User: The target is a HicA family addiction module toxin from the Parcubacteria group.

Target sequence: MSPKQKLLNARELTSLAKQVGFVLSRQKGSHMIFYHATGTRLTIPDHGSKPLHPKIVKRILKDIDDATTP

Starting antibody Fv: VH: QVQLVQSGAEVKKPGASVKVSCKASGYFPPYSFLHWVRQAPGQGLEWMGEIDLFKGTTNYNEKFNTRVTMTRDTSTSTVYMELSSLRSEDTAVYYCVLATLDEDDELSNYWGQGTTVTVSS VL: DIQLTQSPSFLSASVGDRVTITCSASTSDDDFEWYQQKPGKAPKLLIYTVSTLQSGVPSRFSGSGSGTEFTLTISSLQPEDFATYYCHQEDGSSGTFGQGTKLEIK

Co-folded model of the target and the binder:
Amino acid sequence: MSPKQKLLNARELTSLAKQVGFVLSRQKGSHMIFYHATGTRLTIPDHGSKPLHPKIVKRILKDIDDATTP
Amino acid sequence: QVQLVQSGAEVKKPGASVKVSCKASGYFPPYSFLHWVRQAPGQGLEWMGEIDLFKGTTNYNEKFNTRVTMTRDTSTSTVYMELSSLRSEDTAVYYCVLATLDEDDELSNYWGQGTTVTVSS
Amino acid sequence: DIQLTQSPSFLSASVGDRVTITCSASTSDDDFEWYQQKPGKAPKLLIYTVSTLQSGVPSRFSGSGSGTEFTLTISSLQPEDFATYYCHQEDGSSGTFGQGTKLEIK
Repeated sequence: MSPKQKLLNARELTSLAKQVGFVLSRQKGSHMIFYHATGTRLTIPDHGSKPLHPKIVKRILKDIDDATTP
Repeated sequence: QVQLVQSGAEVKKPGASVKVSCKASGYFPPYSFLHWVRQAPGQGLEWMGEIDLFKGTTNYNEKFNTRVTMTRDTSTSTVYMELSSLRSEDTAVYYCVLATLDEDDELSNYWGQGTTVTVSS
Repeated sequence: DIQLTQSPSFLSASVGDRVTITCSASTSDDDFEWYQQKPGKAPKLLIYTVSTLQSGVPSRFSGSGSGTEFTLTISSLQPEDFATYYCHQEDGSSGTFGQGTKLEIK
């Protein structure tokens, strides 16, 4: 996996989350809290266009994938 | 201040099960995962799996997938790791490890004191 | 899934030496960490995300990686650096530790 493909920011991740049905519920500090109709909760740290930590990105992408897989 | 306190040492016979507890205090949930890592005498570290402290979802090392179960009790802030069908090679110190990311995405690891499990024939 | 091969398994060096420990991985995932463990103690995180120093870790420790090869370097070895070092990598669903490198200081 190339290093650049892991450098997603909060705006990109928010766009992906919304595309699959996550709805912003509230913000706590820098963390945006989303919910999906399946009950899945998703937290995205909002650092603007700054890339997020790879561990956060992987967990958010996994949560997005899990919410779309019954 | 995060603290992890594990249950006491266990002595088991082959074929039995062991359930180790890890009580966590002072943590905040949005990217908090509790991992279990074991270390056999004179050996290296072995990752067993993790549980998401907020969602309760788990990921297990394939080596243990059929024998390990990780659960949480949110009312007591306690995580449990149960390993079944014990063998002598399961003799180890078992650590719970809290991995958390703060507001600035800085990683912190907090290790429990370890629980010695001895499996003797 | 993840395979980590750590080398050397054993290393003896003098105070002031530059020490390098290498970990070869089956994947290039940057969720890659280095731990230090002293006898009778739980491991301590030194470096995460390949090269980011954990708060409170001396600057003589550094990490680097290219592709599937990852390196921990101690630029000037100190007596308190006697320990066993482990690499660790996660791919989002599993994790693995290297076999460890025991560093002895003469």

Advisor: All structures and binding outcomes here are computed predictions, not measurements.

User: With each chain numbered sequentially, H: and L: marking the antibody's heavy and light chains, and target residues unprefixed, does H:p.Phe54Gln/H:p.Lys55His/L:p.Glu90Asn/L:p.Asp91Arg do anything to binding at all?

Advisor: Yes, it weakens predicted binding relative to the parent, meaning the best design so far. In the parent, H:Phe54 rests against Arg41, H:Lys55 pairs with Asp63, and L:Asp91 grazes Lys58. L:Glu90 forms a salt bridge with Lys55 and a backbone hydrogen bond to Lys58. The variant has no reliable pose. Removing complementary charges probably hurts, but no single mutation can be blamed.

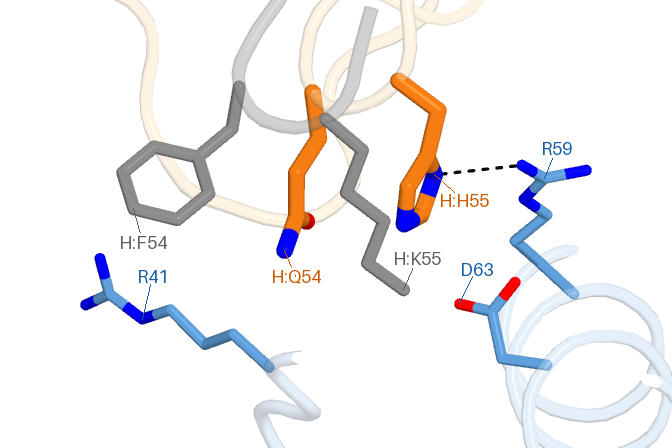
H:p.Lys55His and H:p.Phe54Gln beside Arg41, Arg59 and Asp63, with old side chains gray, new ones orange and target residues blue. Dashes in these pictures mark polar contacts in a single prediction; some don't hold up in repeat predictions, and the text doesn't count them.

User: Classify H:p.Glu103Asp as affinity-enhancing, affinity-reducing or neutral.

Advisor: Neutral in the prediction, so the parent stays. H:Glu103 hydrogen-bonds to the Ser30 backbone and, through its own backbone, to His47. The shorter aspartate keeps only the His47 bond, suggesting that the Ser30 link is dispensable here.

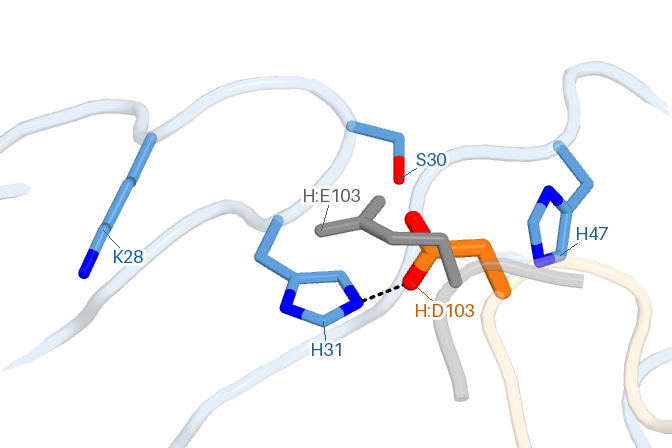
H:p.Glu103Asp with Lys28, Ser30, His31 and His47.

User: Give me a call on H:p.Tyr31Gln: keep, cut or indifferent?

Advisor: Cut; predicted binding worsens. H:Tyr31 lies against Pro45, Ile56, Arg59 and Ile60 and hydrogen-bonds to the Thr43 backbone. With glutamine, the complex cannot be placed confidently. A flexible polar side chain is probably a poor substitute for a ring on this largely hydrophobic patch.

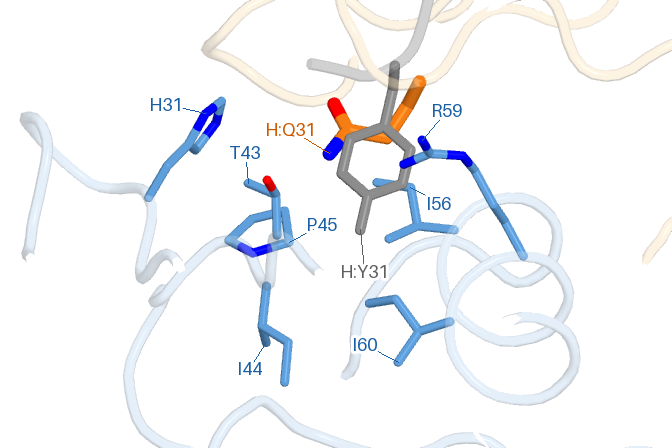
H:p.Tyr31Gln among Thr43, Pro45, Ile56, Arg59 and Ile60.

User: Does H:p.Leu101Ala/L:p.Asp31Glu/L:p.Thr49Ile/L:p.Gly92Lys affect binding?

Advisor: Yes, it is predicted to weaken it. In the parent, H:Leu101 packs against His53 and Ile56, while L:Thr49 hydrogen-bonds to His53 and touches Pro54. L:Asp31 pairs with Lys58, which L:Gly92 just reaches. The new arrangement is uncertain. Alanine may give up packing and the added lysine may repel Lys58, but these effects are not separated.

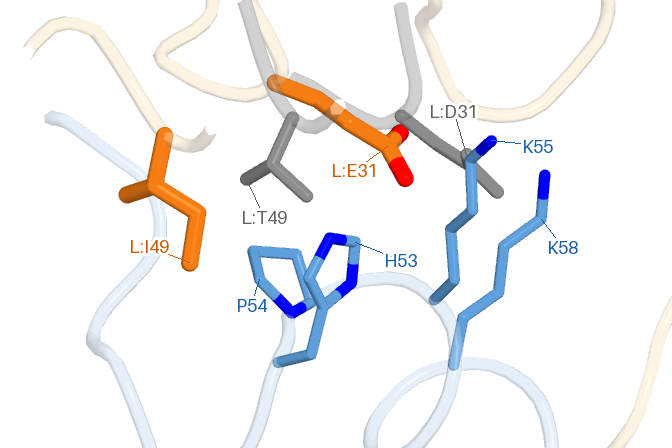
L:p.Asp31Glu and L:p.Thr49Ile near His53, Pro54, Lys55 and Lys58.

User: How would you classify L:p.Asp29Ser?

Advisor: Affinity-reducing, as modelled. L:Asp29 forms a salt bridge with Lys58, and the serine variant yields no trustworthy pose. Serine can hydrogen-bond but is uncharged, so the negative charge is probably what matters.

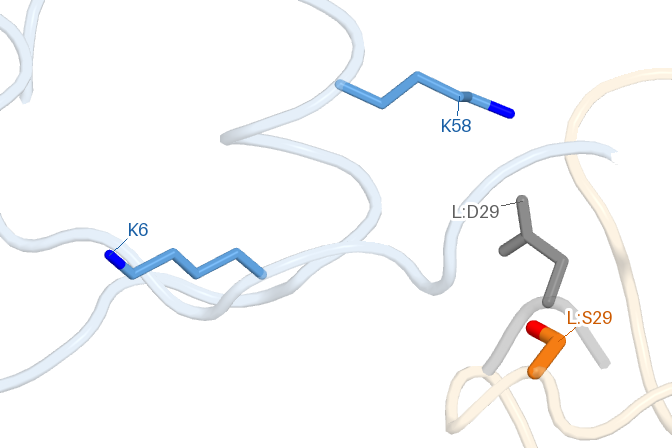
L:p.Asp29Ser with Lys6 and Lys58.

User: Keep, cut or indifferent on L:p.Asp31Tyr?

Advisor: Cut; computed binding worsens. L:Asp31 also pairs with Lys58, and where tyrosine would sit is unresolved. Either the lost charge or the added bulk could be responsible.

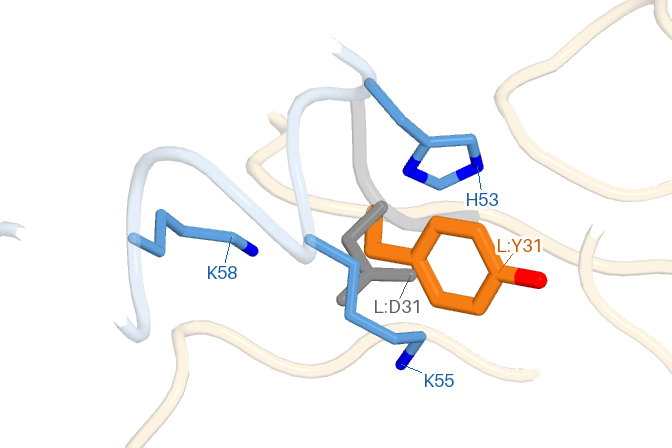
L:p.Asp31Tyr laid onto the parent's pose, near His53, Lys55 and Lys58.

User: Does H:p.Leu101Glu/L:p.Asp29Gln/L:p.Thr49Glu/L:p.Gly92Asp change binding at all?

Advisor: Yes, predicted binding weakens, and no dependable pose emerges. The design puts charges where H:Leu101 meets His53 and Ile56 and where L:Thr49 meets His53 and Pro54. Near Lys58, it removes the charge of L:Asp29 and adds an acid in place of L:Gly92. Although the site is rich in basic residues, extra negative charge alone seems insufficient; placement probably counts.

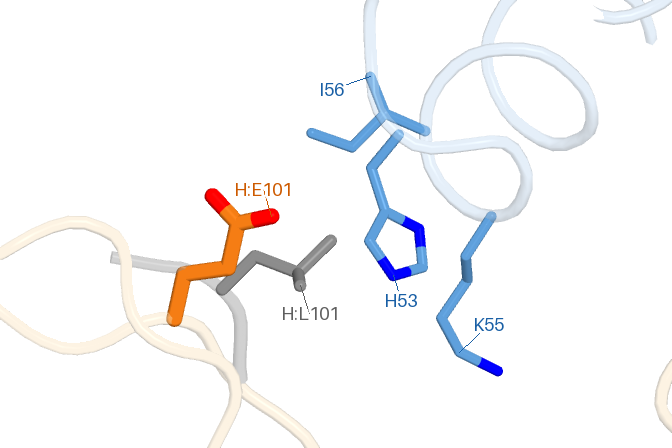
H:p.Leu101Glu overlaid on the parent's pose, with His53, Lys55 and Ile56.

User: Which class does H:p.Phe33Asp fall into?

Advisor: Affinity-reducing, by prediction. H:Phe33 leans on Arg59. Aspartate could in principle pair with that arginine, but no convincing complex results. The position appears to need a broad packing surface more than an opposite charge.

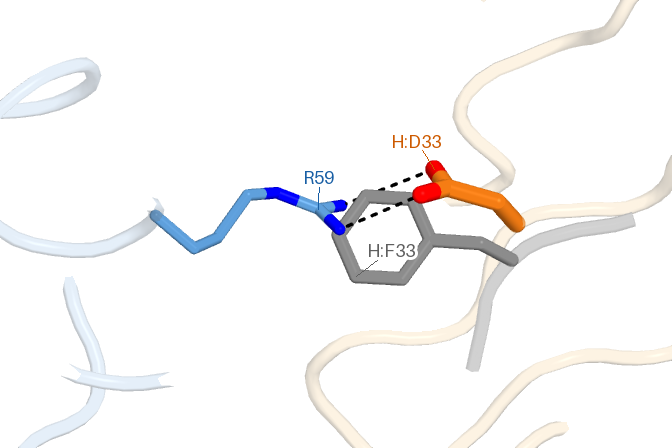
H:p.Phe33Asp beside Arg59.

User: What is your call on H:p.Tyr31Phe?

Advisor: Keep; predicted binding improves, and this becomes the parent. Losing the hydroxyl removes the hydrogen bond to the Thr43 backbone, but the ring now packs against Thr43 as well as Pro45, Ile56, Arg59 and Ile60. Burying a hydroxyl means stripping away its water, a cost that bond may not repay. The gain comes even though H:Phe33 loses its Arg59 contact and L:Thr49 its hydrogen bond to His53.

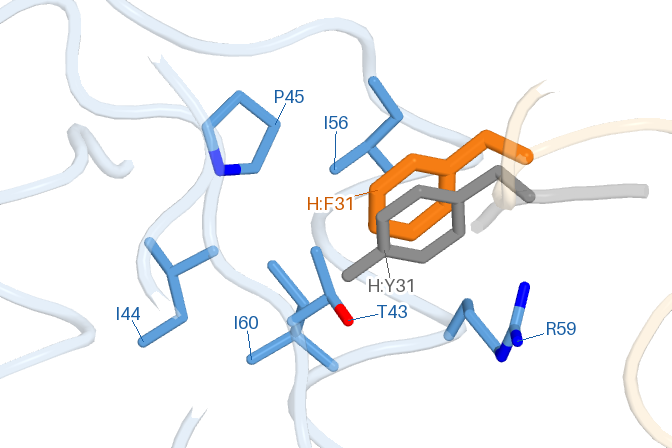
H:p.Tyr31Phe among Thr43, Pro45, Ile56, Arg59 and Ile60.

User: Does H:p.Glu103Trp/L:p.Asp29Glu/L:p.Asp30Val/L:p.Asp31Tyr do anything to binding?

Advisor: Yes, it weakens modelled binding. In the new parent, H:Glu103 makes backbone hydrogen bonds to Ser30 and His47, and L:Asp29 pairs with Lys58. L:Asp30 skims Lys4, Leu7 and Pro54, while L:Asp31 rests on Pro54. The variant's contacts cannot be assigned reliably. L:p.Asp31Tyr is unfavorable alone in the starting design and may contribute here too.

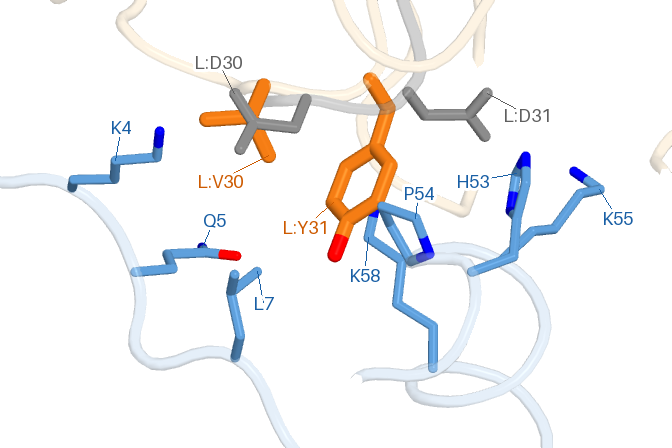
L:p.Asp31Tyr and L:p.Asp30Val laid onto the parent's pose, near Lys4, Leu7, Pro54 and Lys58.

User: Classify H:p.Phe54Ile for me.

Advisor: Predicted neutral, and it is not carried forward. H:Phe54 packs against Arg59 in this parent, whereas isoleucine only brushes it. That ring contact seems to contribute little.

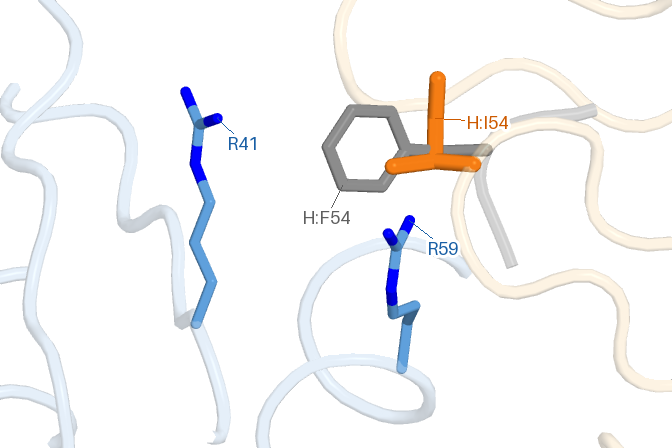
H:p.Phe54Ile with Arg41 and Arg59.

User: Is L:p.Thr49Ser a keep, a cut or indifferent?

Advisor: Cut; binding is expected to worsen. H:Phe31 is retained, but the light chain changes where L:Thr49 sits against Pro54, and the serine variant has no settled pose. Serine preserves the hydroxyl and lacks the methyl group, which may supply useful packing against the proline ring.

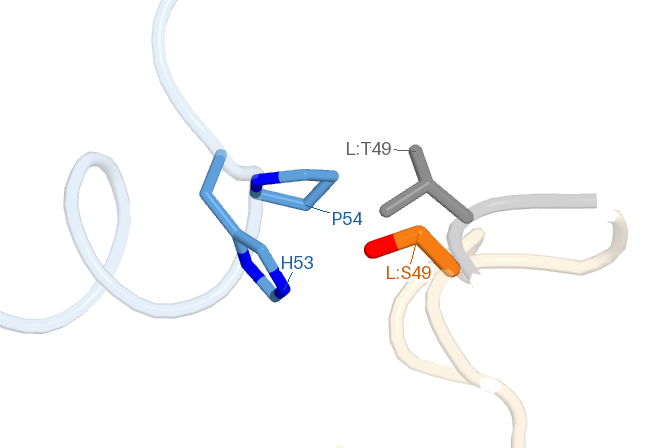
L:p.Thr49Ser beside His53 and Pro54.

User: Does L:p.Gly92Asn make any difference to binding?

Advisor: Yes, the prediction is weaker binding. L:Gly92 makes only glancing contact with Lys58, and the variant's placement is uncertain, so contacts do not explain the result. The loop may need glycine's small size or backbone freedom.

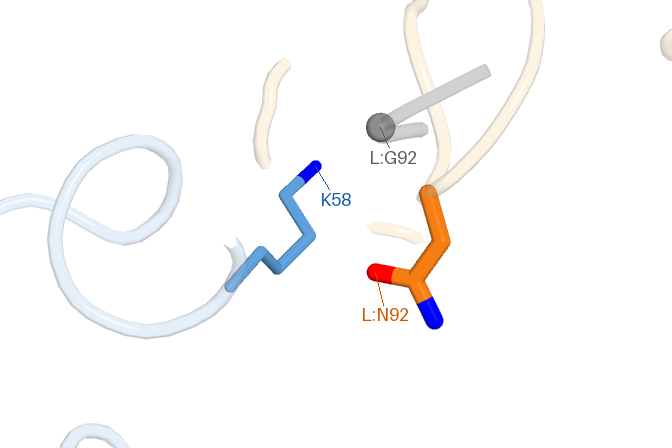
L:p.Gly92Asn near Lys58.

User: Is H:p.Phe33Trp affinity-enhancing, affinity-reducing or neutral?

Advisor: Affinity-enhancing by a large predicted margin, and it becomes the parent. Both the old and new rings pack against Lys55, and H:Phe31 gains a contact with the target's His31. The larger indole may cover the lysine's hydrocarbon stem better and help seat the loop, though these modest contact changes do not fully explain so large a gain.

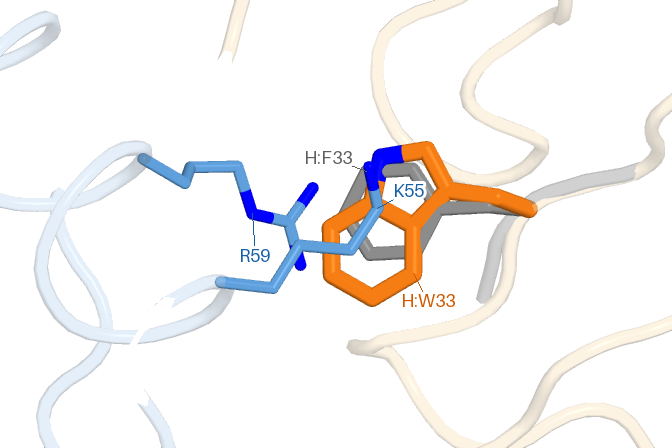
H:p.Phe33Trp with Lys55 and Arg59.

User: Give me a call on H:p.Leu101Ile/H:p.Glu103Ser/H:p.Asp105Met/L:p.Tyr48His.

Advisor: Keep; computed binding improves, making this the parent. H:Asp105 hydrogen-bonds to the His53 backbone, whereas methionine spreads across Pro45, His47, Leu52, His53 and Ile56. H:Ser103 trades glutamate's His31 contact for packing and a hydrogen bond with Ser30, keeping the backbone bond to His47. H:Ile101 meets His53 and Ile56 as leucine does, and L:His48, like tyrosine, scarcely reaches His53. H:Pro30 also gains contact with Thr43. Methionine's packing is a plausible contributor, but this design alone cannot apportion credit.

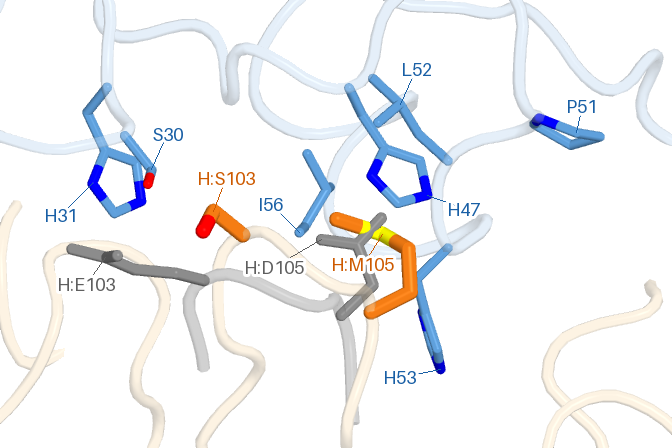
H:p.Asp105Met and H:p.Glu103Ser with Ser30, His31, His47, Leu52, His53 and Ile56.

User: Does L:p.Asp91Pro do anything to binding?

Advisor: Yes, it weakens it in the model. Either residue only grazes Lys58, and L:Glu90 even gains a backbone hydrogen bond to that lysine, so the contacts offer no explanation. Proline may strain the loop, or the lost charge may reduce longer-range attraction.

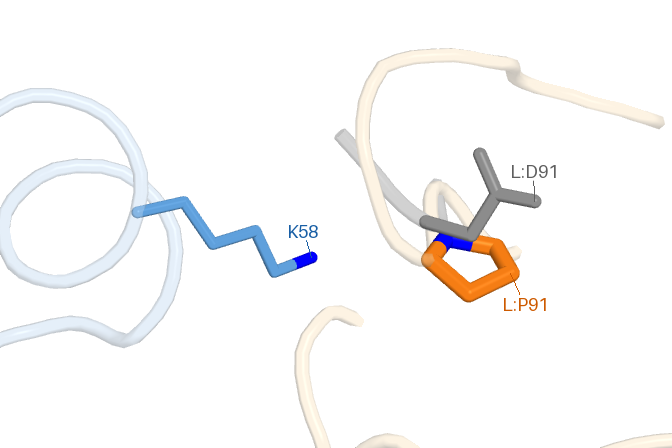
L:p.Asp91Pro beside Lys58.

User: How do you classify H:p.Met105Asp?

Advisor: Affinity-reducing in the prediction, so methionine stays. Aspartate touches His47 but gives up Pro45, Leu52, His53 and Ile56, and H:Pro30 loses Thr43. New contacts from H:Ser103 to Ser30 and His31, and from H:Leu107 to His53, do not compensate. This reversion isolates H:Met105 as useful in this parent, probably because its flexible nonpolar chain fits that surface.

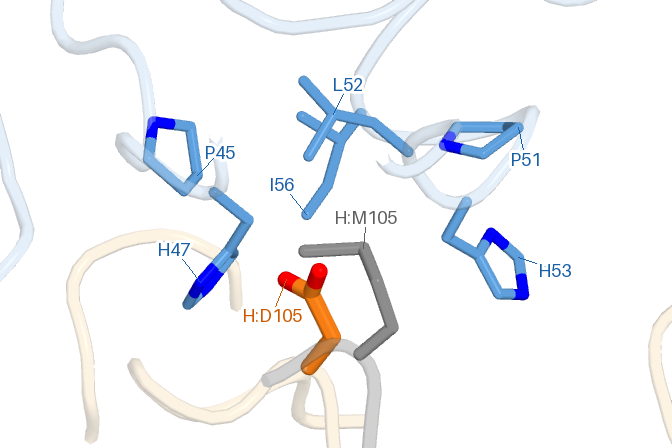
H:p.Met105Asp among Pro45, His47, Leu52, His53 and Ile56.

User: Keep, cut or indifferent on H:p.Pro30Ala/H:p.Phe31Tyr/H:p.Ile101Arg/H:p.Asp104Glu?

Advisor: Cut; predicted binding is far worse, with no credible pose. In the parent, H:Pro30 contacts His31 and Thr43 and makes a backbone hydrogen bond to Arg59. H:Phe31 covers the patch around Pro45 and Ile60, H:Ile101 meets His53 and Ile56, and H:Asp104 lightly touches His47. Restoring the hydroxyl, placing a charge against Ile56 and loosening the loop could all hurt, but their shares are unknown.

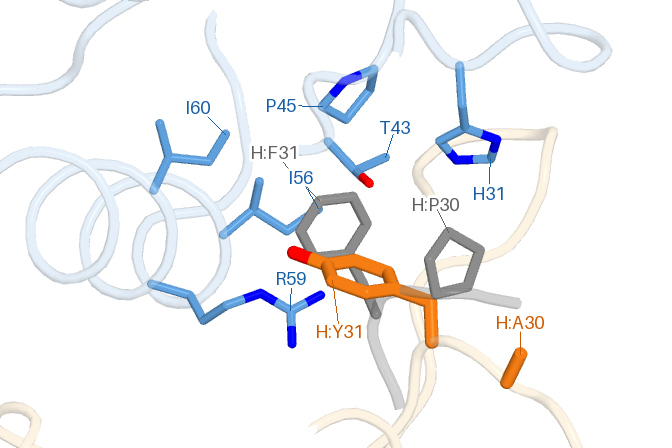
H:p.Phe31Tyr and H:p.Pro30Ala overlaid on the parent's pose, with His31, Thr43, Pro45, Ile56, Arg59 and Ile60.

User: Which design is best overall, and what does this target want from a binder?

Advisor: The best carries H:p.Tyr31Phe/H:p.Phe33Trp/H:p.Leu101Ile/H:p.Glu103Ser/H:p.Asp105Met/L:p.Tyr48His. Its predicted binding is far better than the starting design's, with moderate confidence in the modelled interface.

Final sequence: VH: QVQLVQSGAEVKKPGASVKVSCKASGYFPPFSWLHWVRQAPGQGLEWMGEIDLFKGTTNYNEKFNTRVTMTRDTSTSTVYMELSSLRSEDTAVYYCVLATIDSDMELSNYWGQGTTVTVSS VL: DIQLTQSPSFLSASVGDRVTITCSASTSDDDFEWYQQKPGKAPKLLIHTVSTLQSGVPSRFSGSGSGTEFTLTISSLQPEDFATYYCHQEDGSSGTFGQGTKLEIK

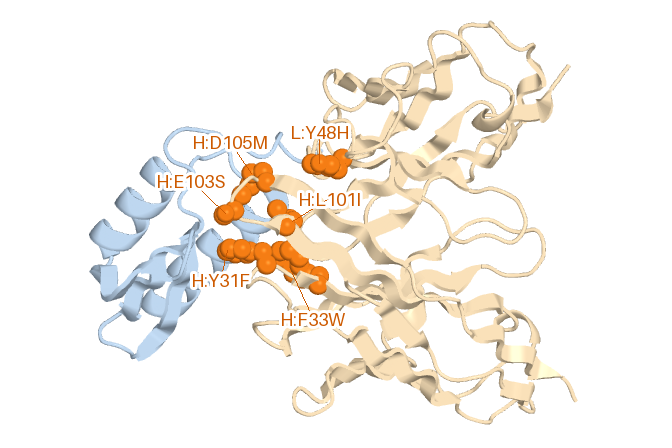
The whole final complex, with the target pale blue, the binder pale orange and side chains that differ from the start as orange spheres.

The predictions favor a nonpolar heavy-chain core. They prefer H:Phe31 to tyrosine or glutamine against Pro45, Ile56 and Ile60, the large ring of H:Trp33 against Lys55 and Arg59, and flexible H:Met105 across the surface around Leu52. H:Pro30 and H:Ile101 add packing, though neither position is tested alone.

Around that core, the model places complementary charges: L:Asp29 with Lys58, L:Asp30 with Lys4, H:Glu50 and L:Glu90 with Lys55, H:Asp52 with Arg59, and H:Lys55 with Asp63. Single mutations support keeping L:Asp29, L:Asp31, L:Thr49, L:Asp91 and L:Gly92, while H:54 and H:103 tolerate the conservative changes tried.

The predictions argue against making the core polar or charged, stripping acids from the light-chain loops, or enlarging L:Gly92.